Our target was a bacterial SET domain-containing protein-lysine N-methyltransferase. The site on it brought together a helix, several strands and the neighboring loops, with a mix of hydrophobic and charged side chains.

Here is the target's sequence: MTSVRSPGLLETPSVSVRKSPVHGLGVFALKPLPGRRKIGEVGGRIVDARRALREIARSRRIYFVQLDERHGLDCSRGNALGRLNHSCRPNCYLRIVRHRVEVYSLRPIRRGEELVIDYGQTPHRKGMKCRCGSKDCKDII

And here is the nanobody we started from: QVQLQESGGGLVQAGGSLRLSCAASGSIVSRSIMTWYRQAPGKQREWVATMNPRGFPTYASSVEGRFTLSRDNAKNTVYLQMNSLKPEDTAVYYCNLLRGDDDYWGQGTQVTVSS

Numbering runs sequentially along each chain and follows no antibody scheme. Every structure, and every gain, loss or tie, was estimated by computation rather than measured. In each round, a script changed the best design so far, which I'll call the incumbent.

We began with N52→D in the binder's CDR2, where the asparagine hydrogen-bonded to the backbone of target F64. Predicted binding was reduced, and the variant could not be placed reliably. Aspartate adds a charge and lacks the amide's hydrogen-bond donor, which may have suited this particular arrangement of the loop poorly.

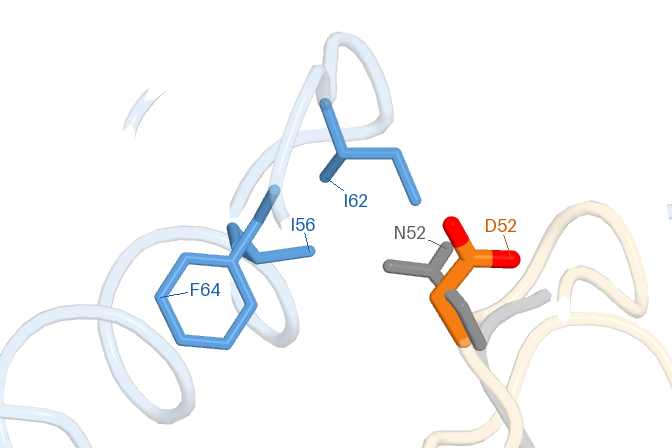
N52→D is shown with the old side chain in gray, the new one in orange, and target I56, I62 and F64 in blue. Only one of the repeated predictions is pictured each time, with dashes for its possible hydrogen bonds; the discussion ignores those that don't recur across predictions.

Next came T58→W, also in CDR2. The threonine lay against target V65 and I96 and hydrogen-bonded to the backbone of Q66. This change was predicted to destabilize the complex greatly. No dependable structure emerged, but an indole is probably too large for that spot, and it removes the hydroxyl that made the bond.

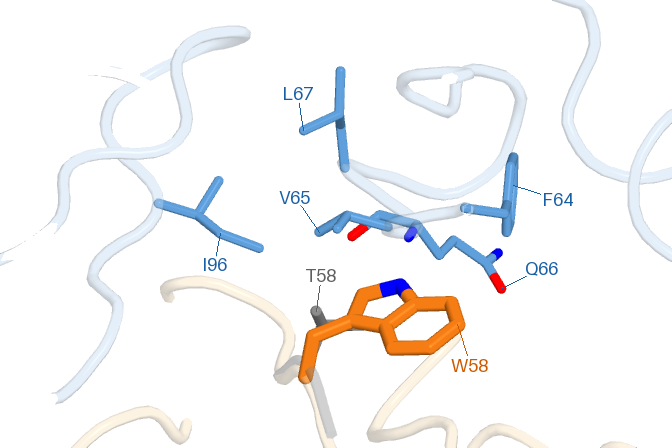
The T58→W variant is laid onto the earlier pose, beside target V65, Q66 and I96.

Round three tried T58→I at the same threonine, beside target V65, Q66 and I96. Predicted binding was reduced, though less severely than with tryptophan, and the pose was uncertain. Isoleucine keeps threonine's branched shape without its hydroxyl, which suggests that the hydrogen bond mattered, although extra bulk could also have contributed.

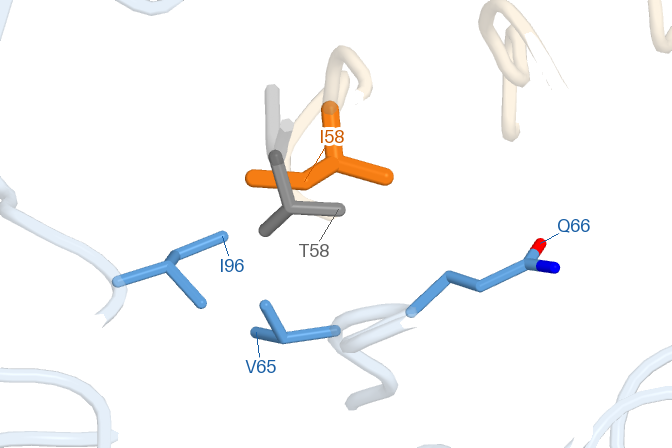
T58→I appears with target V65, Q66 and I96.

Round four combined I33→L/N52→D/P53→M/L98→I. In CDR1, I33 had rested on target L53, I56 and A57, and in CDR3, L98 had met target L53. Binder N52 had its bond to the target's F64 backbone, while P53 had no lasting contact. Predicted binding was sharply reduced. With no trustworthy structure and all three loops altered, we cannot pin the loss on one change.

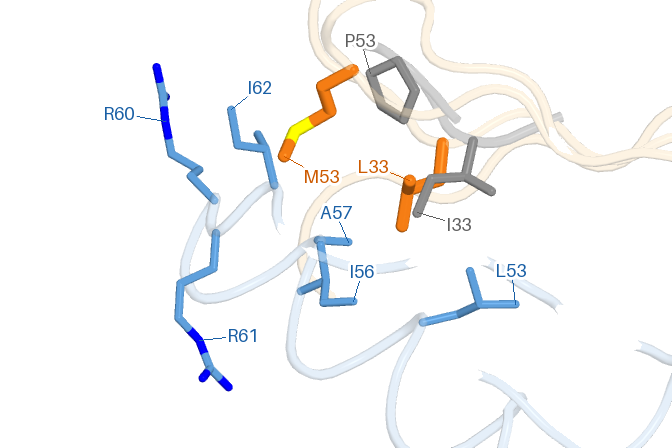
I33→L and P53→M are drawn near target L53, I56, A57 and I62.

Then came M51→Y, at a CDR2 methionine that only grazed target Y119 and G120. Predicted binding was essentially unchanged. The tyrosine brushed target I141 instead, so neither side chain seems to have contributed much to the interface. The starting design remained the incumbent.

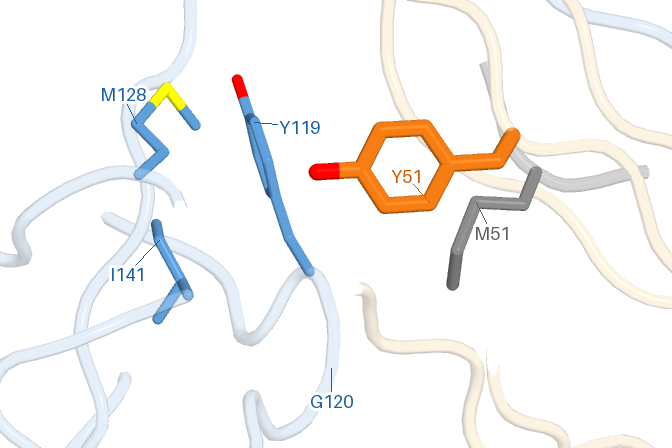
M51→Y is shown among target Y119, G120, M128 and I141.

Round six brought P57→A, replacing a CDR2 proline that leaned on target Y119. The change was predicted to stabilize the complex, and this variant became the incumbent. A57 formed a backbone-to-backbone hydrogen bond with Y119, and the pose shifted. Binder R54 gained a hydrogen bond to target N85, and binder D101 settled against target R58. Meanwhile, binder F56 lost target L84, binder T58 lost target V65, and binder R31 approached the like charge of target R60. Proline restricts the backbone and has no amide hydrogen, so removing it plausibly freed the loop to pair with the target's main chain.

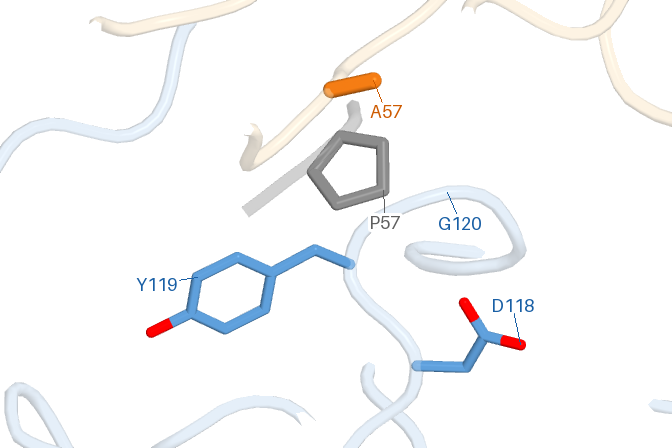
P57→A appears beside target D118, Y119 and G120.

On that background came A57→L/Y59→A/L98→F/R99→Y. Binder A57 had its backbone bond to target Y119, and Y59 bonded to the backbone of target G120 and, through its own backbone, to target R125. In CDR3, L98 contacted target L53 and R99 skimmed target A57. Together, the changes were predicted to destabilize the complex substantially, and the binder's position was unresolved. Losing the tyrosine's bond or crowding the target helix could explain this, but neither was tested alone.

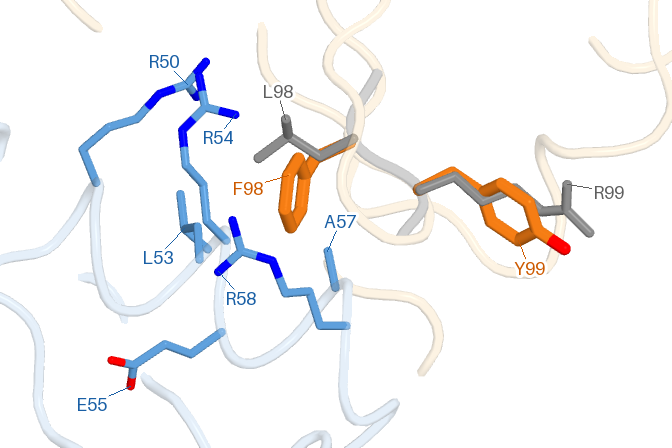
L98→F and R99→Y are laid onto the earlier pose, near target L53, R54, A57 and R58.

Round eight was T58→V. In the incumbent, this threonine still bonded to the backbone of target Q66 and now touched target P123. Predicted binding was greatly reduced, with no reliable pose. Valine is nearly threonine's size, with a methyl in place of the hydroxyl. Since tryptophan and isoleucine also lacked that group, the missing hydrogen bond is the simplest shared explanation.

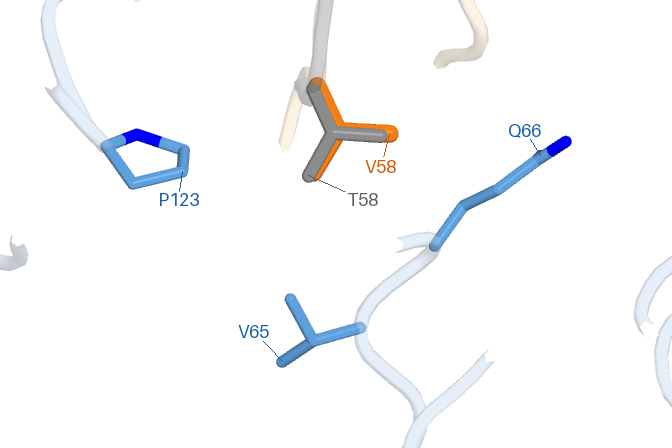
The T58→V variant is overlaid on the earlier pose, with target V65, Q66 and P123.

G55→D followed, at a CDR2 glycine in only glancing contact with target Y119. The result was a large reduction in predicted binding and an uncertain placement. So faint a contact doesn't explain the loss. Perhaps the loop needed a backbone shape that glycine adopts easily, or could not accommodate a charge there.

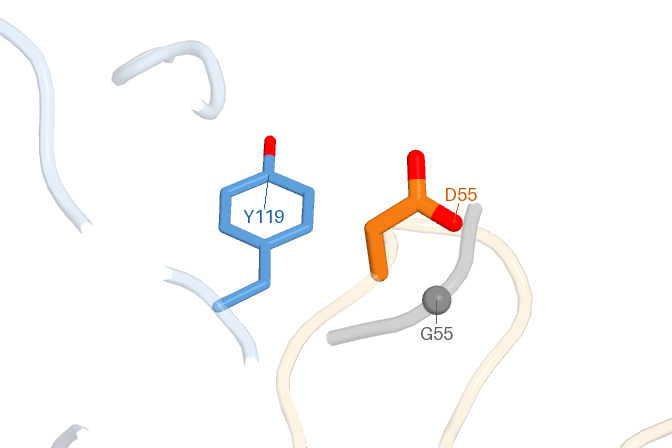
The G55→D variant is laid onto the earlier pose, next to target Y119.

Round ten applied N52→D to the incumbent, whose asparagine now hydrogen-bonded to the backbone of target I62. Predicted binding was improved, and the change was carried forward alongside A57. The aspartate itself only brushed target F64, but its neighbors rearranged. Binder P53 met target I56, while binder R54 gave up target N85 to bond with the F64 backbone and lie against Y119. Binder F56 lost target I117, and binder R31 was no longer close to target R60. The gain may have come from these adjustments, including the relief of charge repulsion. Notice that this same change had reduced predicted binding when position 57 was proline.

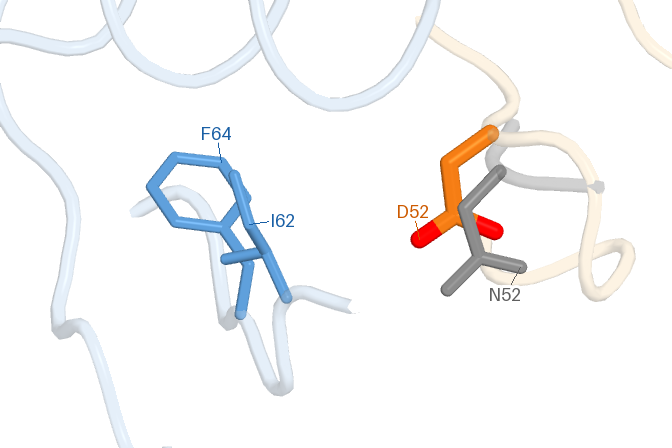
N52→D is shown with target I62 and F64.

Next was L98→N, in CDR3, where the leucine by now made only light contact with target A57. This was predicted to destabilize the complex strongly, and no convincing pose was found. The leucine's slight contact offers little explanation, though the loop, in this setting, may have tolerated a polar replacement poorly.

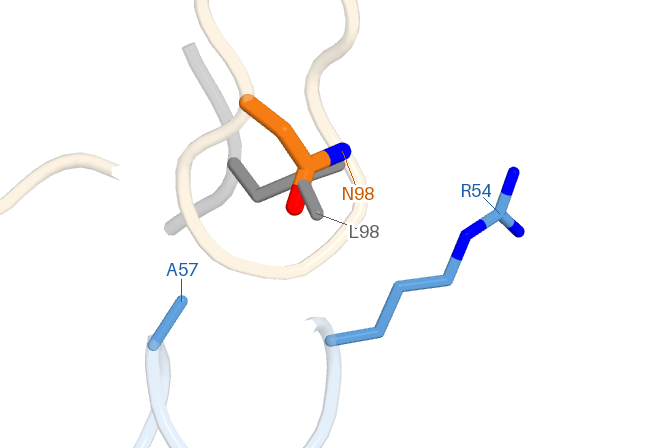
L98→N appears near target R54 and A57.

Round twelve combined F56→L/N96→I/L98→N/D102→E. Binder F56 had nestled among target V65, L94, Y119 and P123. In CDR3, L98 grazed target A57, while N96 and D102 had no persistent contacts. Predicted binding was improved, and all four changes entered the incumbent.

The pose shifted again. Binder L56 kept contact with target Y119, binder N98 lay against target L53, and the new I96 and E102 still made no regular contact. Binder I33 moved from target I56 to I62 and F64, binder P53 also left I56, and binder R54 lost its bond to the F64 backbone. Framework R45 came near the like charge of target R50. Since L98→N alone had been so unfavorable, its companions probably allowed a different fit, but none can be singled out for credit.

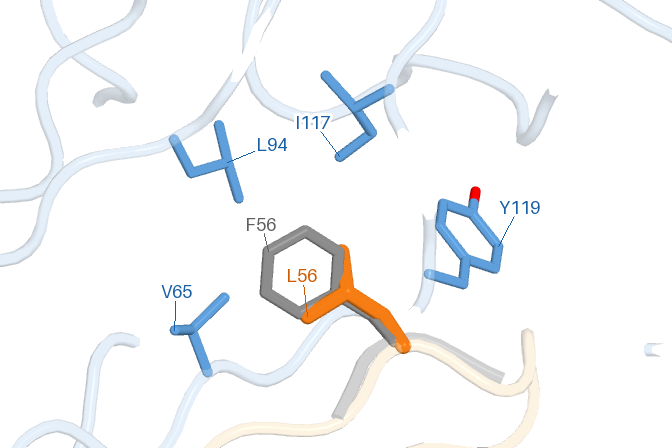
F56→L is shown with the old binder laid onto the new pose, among target V65, L94, I117 and Y119.

Then came T35→H/D52→R/R54→S/D103→W. Binder T35 lightly touched target L53, and D52 lay against target F64 and bonded to its backbone. Binder R54 rested on target Y63 and Y119 and bonded to the G82 backbone, while D103 formed a salt bridge with the target's own R54. Predicted binding was steeply reduced, leaving no dependable structure. Several polar interactions were probably lost together, and we cannot separate their effects.

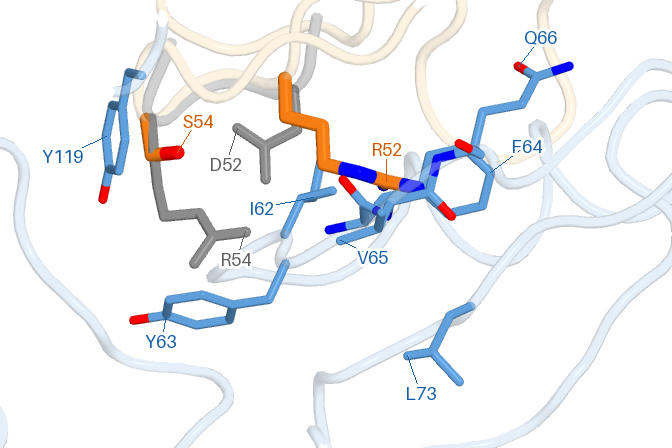
R54→S and D52→R are laid onto the earlier pose, near target I62, Y63, F64 and Y119.

Round fourteen took D103→V alone, at the CDR3 aspartate paired with target R54. The change was predicted to destabilize the complex severely. The new contacts could not be established, but valine cannot form a salt bridge. That suggests the negative charge mattered beside this arginine-rich helix, and its removal may have contributed in the previous round too.

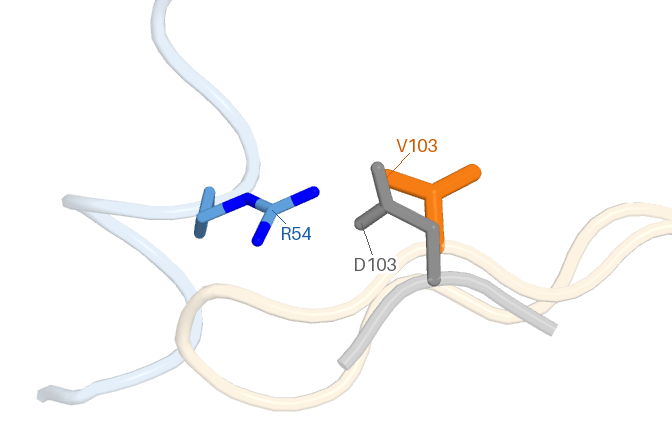
The D103→V variant is overlaid on the earlier pose, beside target R54.

L56→Y replaced the CDR2 leucine that sat against target Y119. Predicted binding was much reduced, and the placement was doubtful. Phenylalanine had occupied this position in earlier incumbents, so an aromatic ring was not inherently unacceptable. The shifted pose may have left less room, or tyrosine's hydroxyl may have lacked a partner in these hydrophobic surroundings.

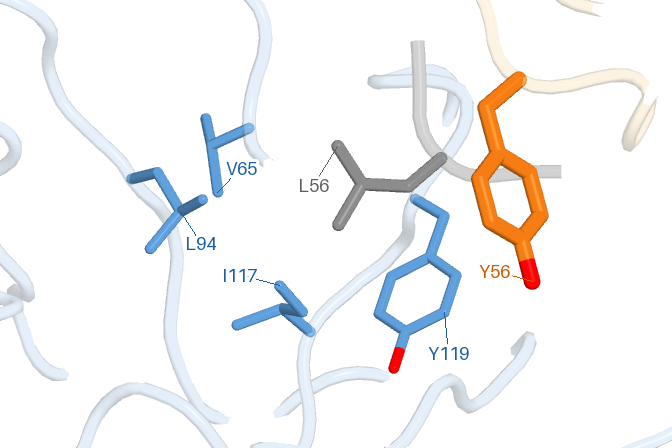
L56→Y is drawn with target V65, L94, I117 and Y119.

Round sixteen made I33→D, at the CDR1 isoleucine that fitted against target L53, I62 and F64. The prediction was a strongly destabilized complex, with no reliable pose. The likely reason is that aspartate gives up hydrophobic contact and puts a charge among nonpolar side chains, where shedding its water is costly.

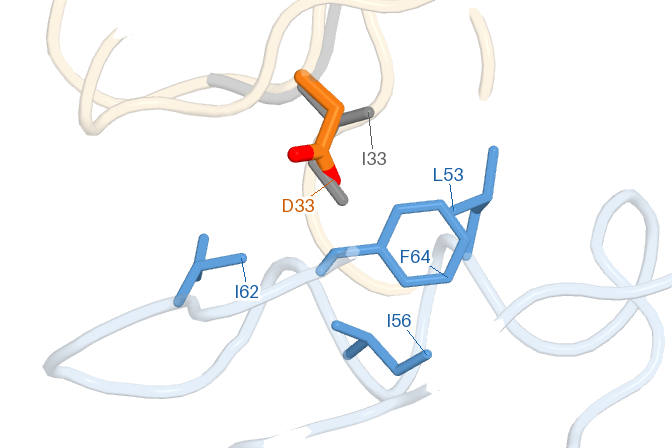
The I33→D variant is laid onto the earlier pose, among target L53, I56, I62 and F64.

So the best design overall came from round twelve and carried N52→D/F56→L/P57→A/N96→I/L98→N/D102→E. Its predicted binding was greatly improved over the start, and its interface was modelled with confidence.

Here is its sequence: QVQLQESGGGLVQAGGSLRLSCAASGSIVSRSIMTWYRQAPGKQREWVATMDPRGLATYASSVEGRFTLSRDNAKNTVYLQMNSLKPEDTAVYYCILNRGDEDYWGQGTQVTVSS

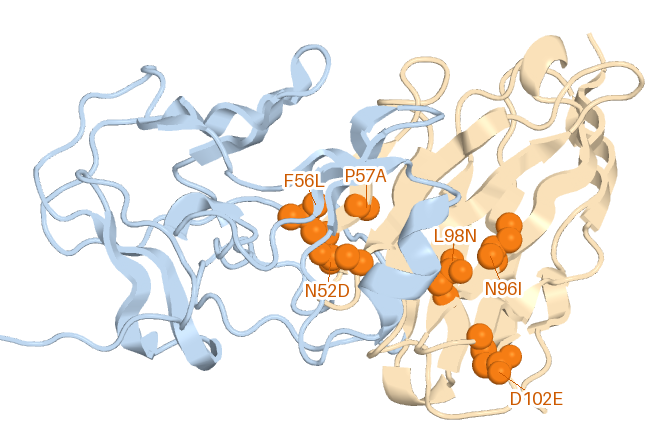
The whole final complex is shown with the target in pale blue, the binder in pale orange, and side chains that differ from the start as orange spheres.

What, then, did this target want from a binder? The predictions favored a hydrophobic side chain at binder position 33, against target L53, I62 and F64. Along the target strand, they favored threonine at 58, with its hydroxyl reaching the Q66 backbone. Binder W47 and T50 also engaged Q66, though neither was varied. At the target helix, they favored an acidic residue at 103 opposite target R54, accompanied by an untested salt bridge from binder D101 to target R58.

In CDR2, the predictions favored glycine at 55, alanine over proline at 57, and aspartate at 52 once that alanine was present. In the best design, binder R54 and L56 both lay against target Y119, but leucine at 56 and asparagine at 98 were favored only as part of a group. The things to avoid, by these predictions, were a charge at 33 or 55, nonpolar replacements at 58 or 103, and tyrosine at 56 in the final pose. At 52 and 98, the preferred side chain depended on the rest of the binder, so those choices should not be copied in isolation.